Interviewer: The target is a bacterial head-to-tail stopper: MTALPRALASIFANPIMARDATLFPGGAGTGTPLRVIARLPDDVTTFAGARVLSDTLVVDMLVSSAPNLAPGDRIDMDGSSYTVQGEPVRDTERLIWTAELVPA

The starting design is a 74-residue minibinder: NPPPSIATFRRQAAQFEDEEARRDAEEAVDAFEDFLRDAGFTEDDFTPDELQRLFDLMISSGRYREAMARRRAQ

Modelled complex:
Amino acid sequence: MTALPRALASIFANPIMARDATLFPGGAGTGTPLRVIARLPDDVTTFAGARVLSDTLVVDMLVSSAPNLAPGDRIDMDGSSYTVQGEPVRDTERLIWTAELVPA
Amino acid sequence: NPPPSIATFRRQAAQFEDEEARRDAEEAVDAFEDFLRDAGFTEDDFTPDELQRLFDLMISSGRYREAMARRRAQ
């Protein structure tokens, strides 16, 4: 077995690479701790001179931390609340969720 | 095309024309090496594709978090 799952867990635990969040399945309950990596915005030619019209944010997280991640789940981070928009995407090895978040 | 490796990442970083971009890229390679060492891994623990995936994941977030931290500075 490769070391990849352990290395990914280390990345998400690393305070320089990831940040704390709280997951609320279905938008309710007390929430569970979650570590996320917020991706840099995709490059667009006008990105630096204009704001992206969408308030969406793309985040990665371990599948093991949110095995049932689904549209409508809430994620709180950095003092703001977000909702998972659309179906989260799993990587080919089923280790990482990638999700689009919109402000709640 | 040489396979992904720390040496390849460092060579690619050194080729940036813009000095600030080059420094950022070299710092990212340094941070990746530090991450592997601190977490108890070596480059040989991974296939080249796995190494590339780990590096890409790290750099996708490191600059974002550093920019946010700088905006929050003192």
């Amino acid at each position: 077995m490769t070391a990849l799952p352990r290395a990914l867990a280390s990345i998400f635990a690393n305070p320089i690479m990831a940040r704390d969040a709280t997951l609320f399945p279905g938008g309710a309950g007390t929430g569970t701790p979650l570590r996320v990596i917020a991706r840099l915005p995709d490059d667009v030619t006008t990105f630096a001179g204009a704001r992206v019209l969408s308030d969406t944010l793309v985040v990665d997280m371990l599948v093991s931390s949110a095995p049932n991640l689904a549209p409508g789940d809430r994620i709180d981070m950095d003092g703001s609340s977000y909702t998972v928009q659309g179906e989260p995407v799993r990587d080919t090895e089923r280790l990482i969720w990638t999700a689009e978040l919109v402000p709640a | 095309n040489p396979p992904p490796s720390i040496a390849t990442f460092r060579r690619q970083a050194a080729q940036f024309e813009d000095e600030e971009a080059r420094r950022d890229a070299e710092e990212a390679v340094d941070a990746f090496e530090d991450f592997l060492r601190d977490a108890g891994f070596t480059e040989d623990d991974f296939t080249p594709d796995e190494l590339q995936r780990l590096f890409d994941l790290m750099i996708s977030s490191g600059r974002y978090r550093e920019a946010m931290a700088r905006r929050r500075a003192q």

Where do they meet?

Designer: Along a largely hydrophobic surface formed by the target's helical A3, L4, A7, L8, I11 and F12, loop residue M17 and strand residue I37. The binder covers it with F35 from helix 2, F41 and F46 from a loop, and L54, L57 and M58 from helix 3. Binder R53 forms salt bridges with the target's D91 and E93. All structures and binding changes here are computed predictions, not measurements.

Interviewer: Call the best design so far the reference, with each variant built on it and compared with it. What do the binder swaps F46Y, R53Y and Y64E do?

Designer: This variant is predicted to bind far worse. It has no reliable pose, so its contacts are unknown. F46Y adds a hydroxyl to a ring that lay against target A3 and A7, R53Y removes the charge that paired with target D91 and E93, and Y64E puts an acid on helix 3. Any of these could contribute.

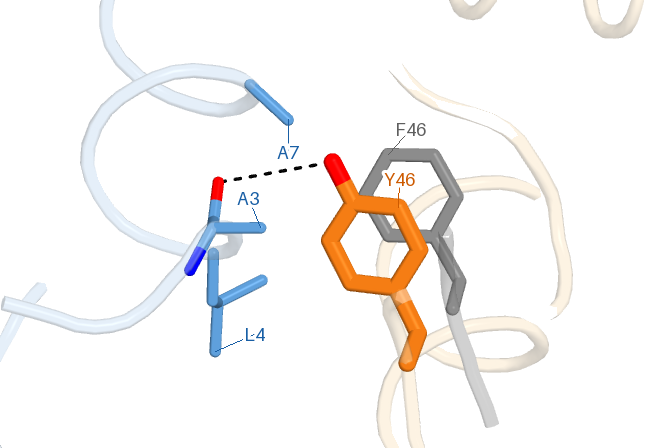
F46Y near target A3, L4 and A7, with the old side chain gray, the new one orange and target residues blue. These views use one predicted model apiece and draw its polar contacts as dashes; only those that persist from model to model count as bonds in the text.

Interviewer: What about Y64F alone?

Designer: It is expected to be a stronger binder and becomes the reference. The tyrosine had no lasting contact with the target, whereas F64 makes a backbone-to-backbone hydrogen bond with target I16. Since that bond doesn't involve the ring, dropping the hydroxyl may help indirectly, by changing how helix 3 settles. The gain comes although binder E50 leaves target T2 and approaches the like charge of target E93.

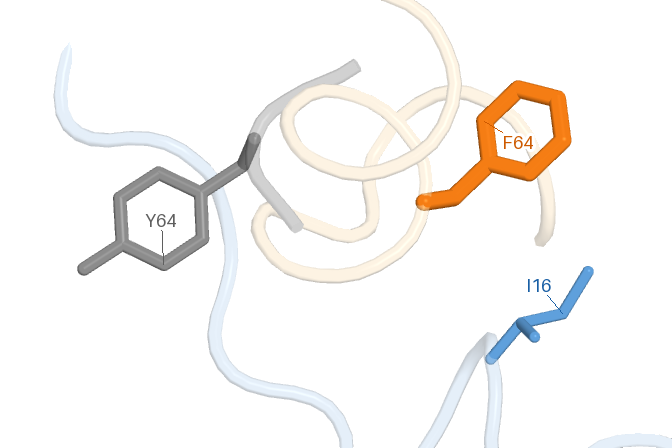
Y64F beside target I16, with the old binder laid onto the new pose.

Interviewer: And F41D, E50D and L54W together?

Designer: They are predicted to be severely damaging, and the binder can't be placed with confidence. F41 rested on target A3, R6 and A7, E50 on target L4, and L54 among target L4, A7, L8 and I11. Aspartates offer little nonpolar surface and tryptophan may be too large, but their effects can't be separated.

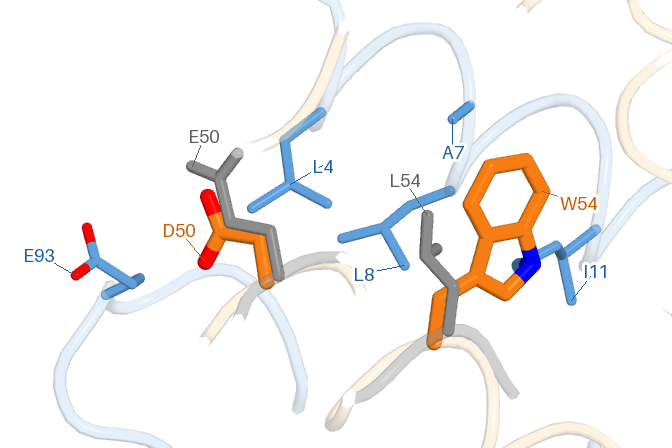
L54W and E50D with target L4, A7, L8, I11 and E93.

Interviewer: How does L54M fare?

Designer: It is predicted to be tolerated, with binding about the same, so the reference keeps leucine. Methionine still touches target L4, A7 and I11, though no longer L8. A flexible hydrophobic chain of similar size seems able to do much the same job.

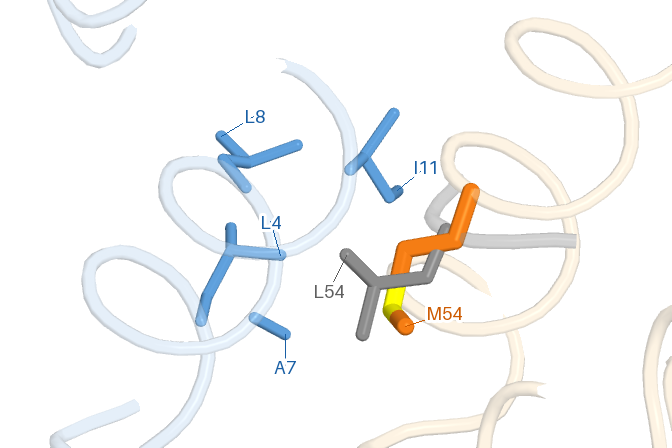
L54M among target L4, A7, L8 and I11.

Interviewer: What happens with R53L, F64M and R65Q, all on helix 3?

Designer: That variant is expected to be a weaker binder. Position 53 trades its salt bridge with target D91 for contact with target L4. M64 lies against target I16 and M17, and Q65 against target L40, but binder L54 loses target I11, binder S61 stops packing against target M17, and binder R63 loses its hydrogen bond to target P15. The missing charge is a plausible cause, though it isn't isolated.

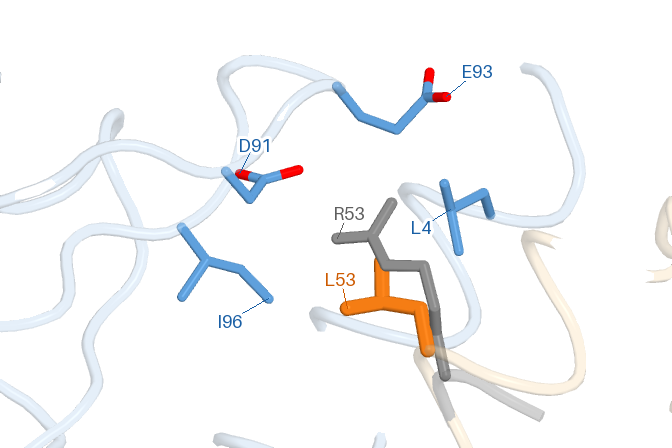
R53L with target L4, D91, E93 and I96.

Interviewer: And R53K, R63K and R65Q?

Designer: This combination is predicted to bind better, and all three swaps enter the reference. K53 forms salt bridges with target D91 and E93, where arginine in the previous reference reached only D91. K63 keeps its contacts with target P15 and I16, adds a hydrogen bond to the backbone of target A18, and avoids arginine's close approach to the positive target R19. Q65 settles against target L40, which arginine only grazed. Binder E50 also no longer sits close to target E93. Better charge placement may explain the gain, but no single swap can claim it.

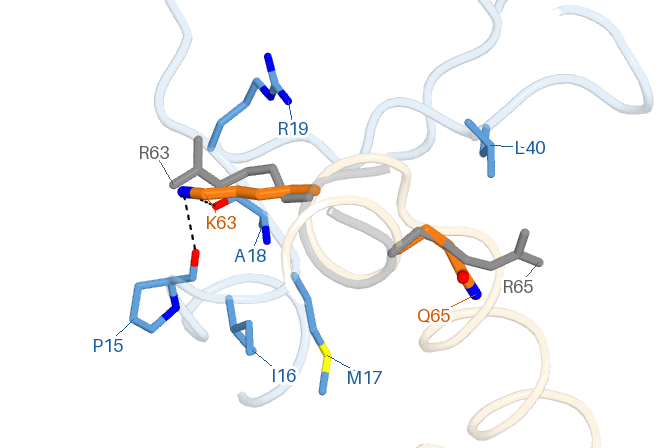
R63K and R65Q with target P15, I16, M17, A18, R19 and L40.

Interviewer: What does K53P do?

Designer: It is predicted to bind far worse. The salt bridges to target D91 and E93 vanish, proline finds no steady partner, and neighboring binder L54 loses target I11. Proline also lacks the backbone hydrogen that a helix uses for bonding, so the cost may reflect both lost charge and a disturbed helix 3.

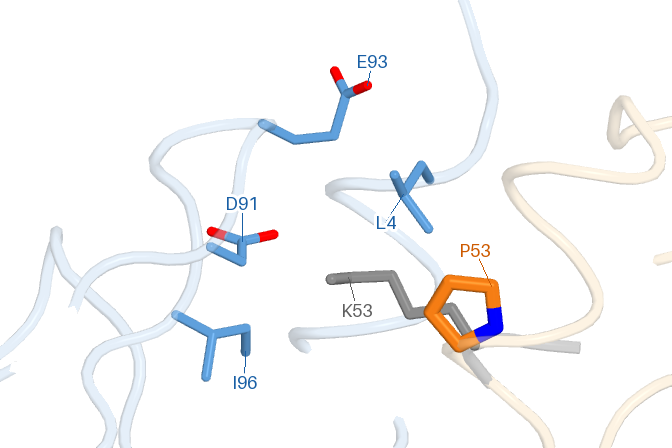
K53P with target L4, D91, E93 and I96.

Interviewer: How about L54F with K63R?

Designer: The pair is expected to make a much weaker binder, with no dependable pose. Arginine at 63 was compatible with a defined pose in earlier references, so suspicion falls on phenylalanine. Its rigid ring may not fit where leucine nestles against the target helix.

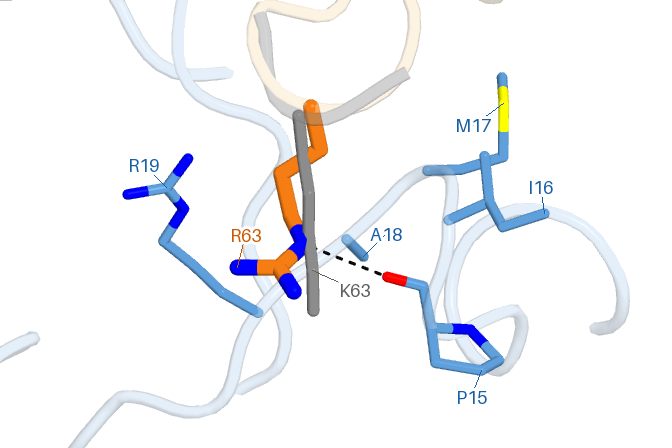
K63R with target P15, I16, M17, A18 and R19.

Interviewer: Over on helix 2, what about A39Q?

Designer: That swap is predicted to be damaging. Alanine hardly reaches target S10, while glutamine both presses against it and forms a hydrogen bond. The contacts don't explain the loss, and they show that an added hydrogen bond needn't improve a design.

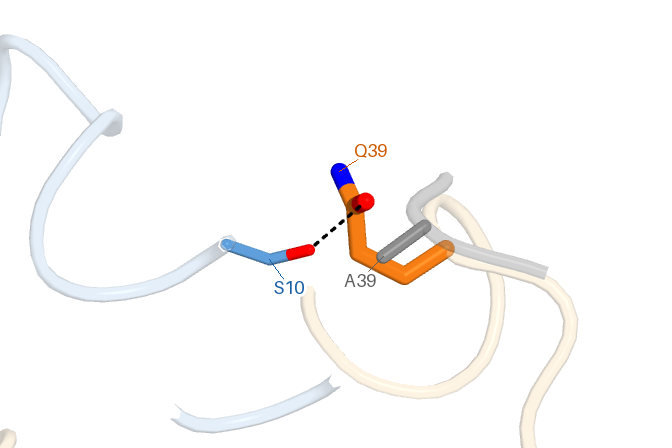
A39Q beside target S10.

Interviewer: What comes of L54W, G62R and K63L?

Designer: This variant is predicted to bind far worse, and its placement is uncertain. In the reference, G62 hydrogen-bonds to the backbone of target A38, and K63 to that of target P15 and A18. Those bonds may be disrupted. An aromatic residue at 54 again coincides with a lost pose, though always alongside other swaps.

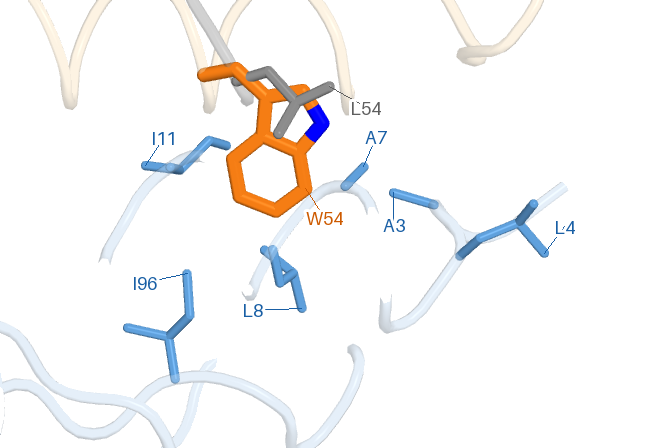
L54W with target A3, L4, A7, L8, I11 and I96.

Interviewer: And G62L with Q65L?

Designer: Together they are predicted to be advantageous, and both join the reference. The pose shifts. Position 62 gives up its backbone bond with target A38 and just brushes target I16 and M17, while position 65 moves from target L40 to I16. On binder helix 2, D24 and E27 now meet target I16, and A28 meets target M17. In exchange, binder F35 loses target I11 and M17, and binder F41 loses target A7. Covering the hydrophobic target loop from both helices may outweigh those losses.

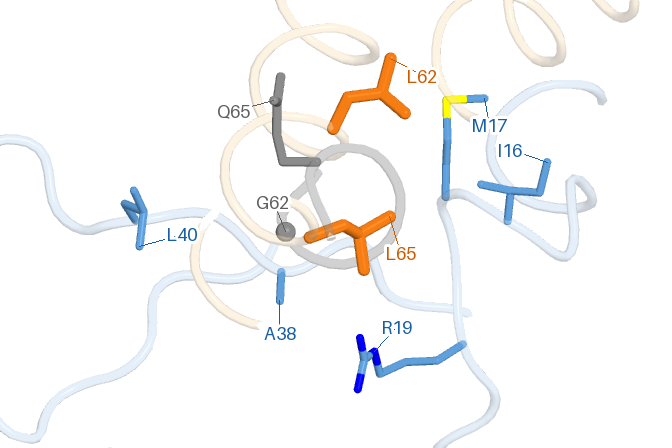
Q65L and G62L with target I16, M17, R19, A38 and L40.

Interviewer: What do A31Y, F46M and L57I give?

Designer: The result is expected to be a weaker binder. On helix 2, Y31 lies against target N14 and P15, where alanine only skimmed N14, and binder L62 gains target M17. However, M46 keeps target A3 but loses A7, and I57 keeps target I37 but loses I11, F12 and D60. Isoleucine branches closer to the backbone than leucine, and the thinner central packing probably costs more than the new contacts return.

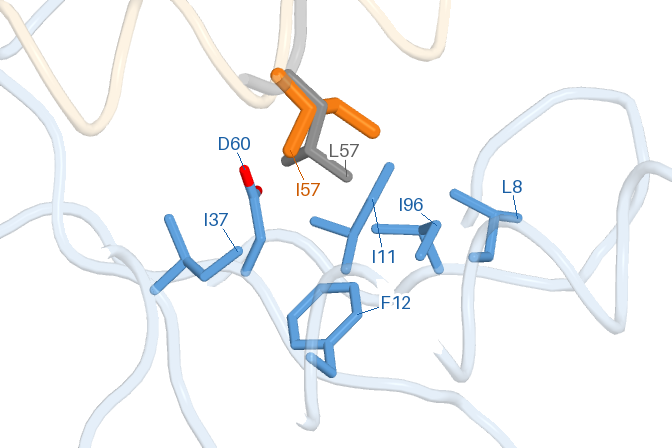
L57I with target L8, I11, F12, I37, D60 and I96.

Interviewer: What about E27V by itself?

Designer: It is predicted to be severely damaging. Glutamate on helix 2 lay against target I16, and valine makes no consistent contact. Glutamate's longer chain may supply reach that valine lacks, and valine is also less suited to helices. A more hydrophobic residue isn't automatically a better partner for a hydrophobic one.

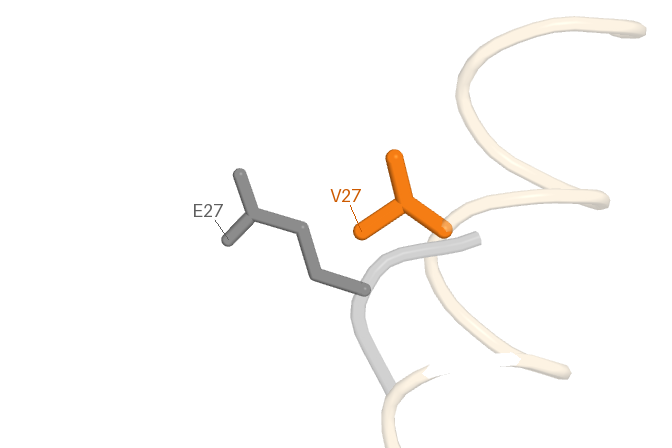
E27V, with the old binder laid onto the new pose.

Interviewer: And S60K with A67Y?

Designer: This variant is predicted to bind about as well, so the reference stands. Like serine, K60 touches target R39. It adds a salt bridge with target D42, but also brings its positive charge near that arginine, and the effects may cancel. Y67 rests on target L40 as alanine did, and binder L62 gains target M17, with no evident net benefit.

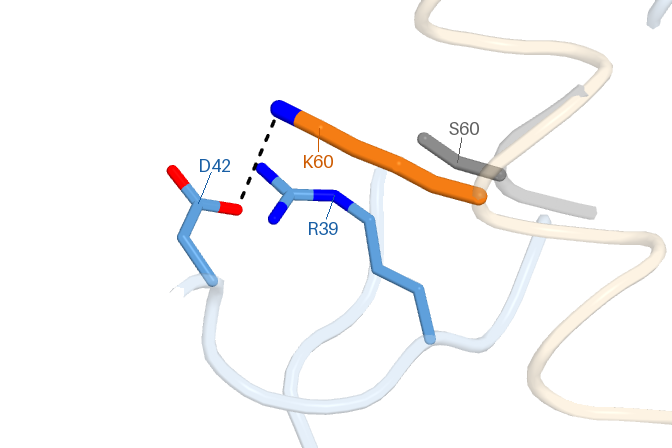
S60K with target R39 and D42.

Interviewer: How do F41N, L54I and L62F fare?

Designer: They are expected to make a far weaker binder. F62 sits more fully against target M17 than leucine did. But N41 only grazes target A3, where phenylalanine covered A3 and R6, and I54 keeps target L4 and I11 while losing A7 and L8. A looser hold on the target helix is the likely explanation.

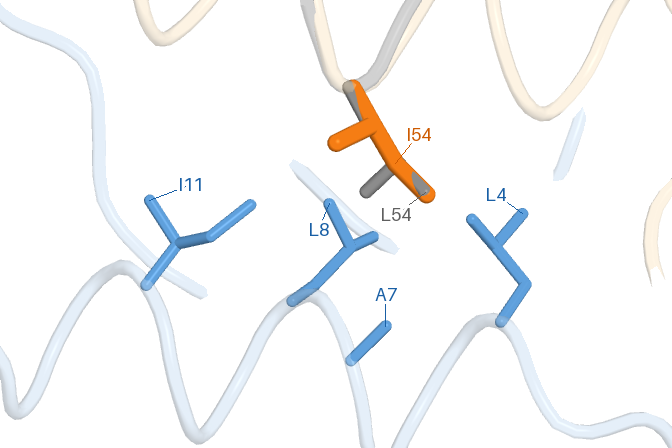
L54I among target L4, A7, L8 and I11.

Interviewer: What about D24A with K53D?

Designer: That variant is predicted to bind far worse. A24 loses target I16, and D53 loses the salt bridges with target D91 and E93, which would presumably repel it. Binder E27 and A28 also leave the target loop. Binder F35 trades target R6 for I11, and binder F41 regains target A7, without making up the difference. Either swap could contribute.

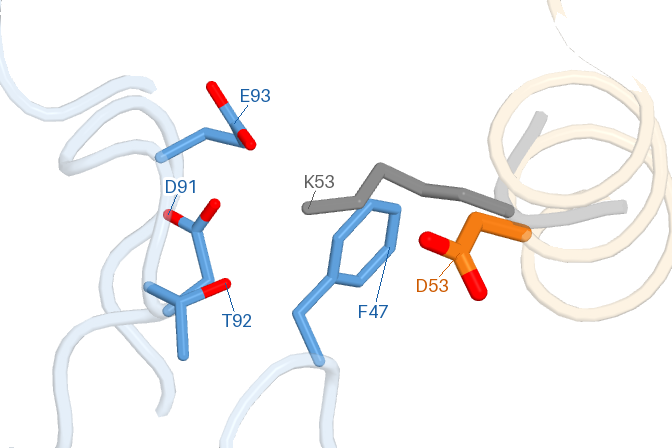
K53D with target F47, D91, T92 and E93.

Interviewer: Which design comes out best overall?

Designer: The one carrying R53K, G62L, R63K, Y64F and R65L relative to the start. It is predicted to bind far better than the starting design, with a confidently modelled interface. In this pose, binder F64 lies against the target's A38, R39, L40 and L57.

Its sequence is: NPPPSIATFRRQAAQFEDEEARRDAEEAVDAFEDFLRDAGFTEDDFTPDELQKLFDLMISSLKFLEAMARRRAQ

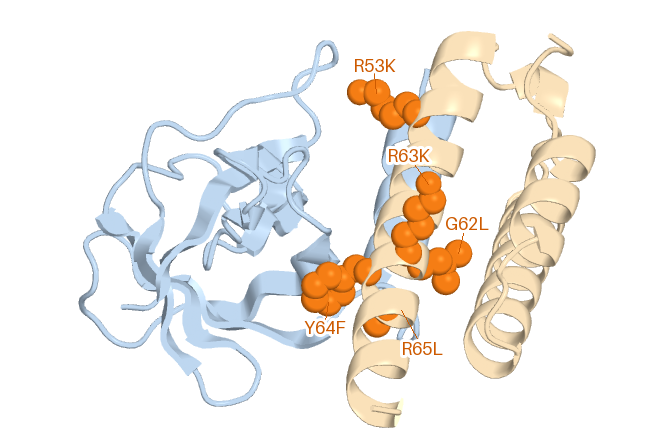
The whole final complex, with the target pale blue, the binder pale orange and side chains that differ from the start as orange spheres.

Interviewer: So what does this target want from a binder?

Designer: The predictions favor closely fitted hydrophobic packing on the target helix, with leucine or methionine at binder position 54, leucine at 57 and phenylalanines at 41 and 46, supported by F35 and M58. They favor a positive side chain at 53, facing target D91 and E93. They also favor covering target I16 and M17 with binder D24, E27, A28 and L65. Phenylalanine beats tyrosine at 64, while the support for binder K53, L62, K63 and L65 comes from combined swaps.

The predictions argue directly against proline at 53, valine at 27 and glutamine at 39. Less directly, since other swaps came along, they argue against aromatic rings at 54, isoleucine at 54 or 57, small polar residues at 41, and neutral or acidic residues at 53.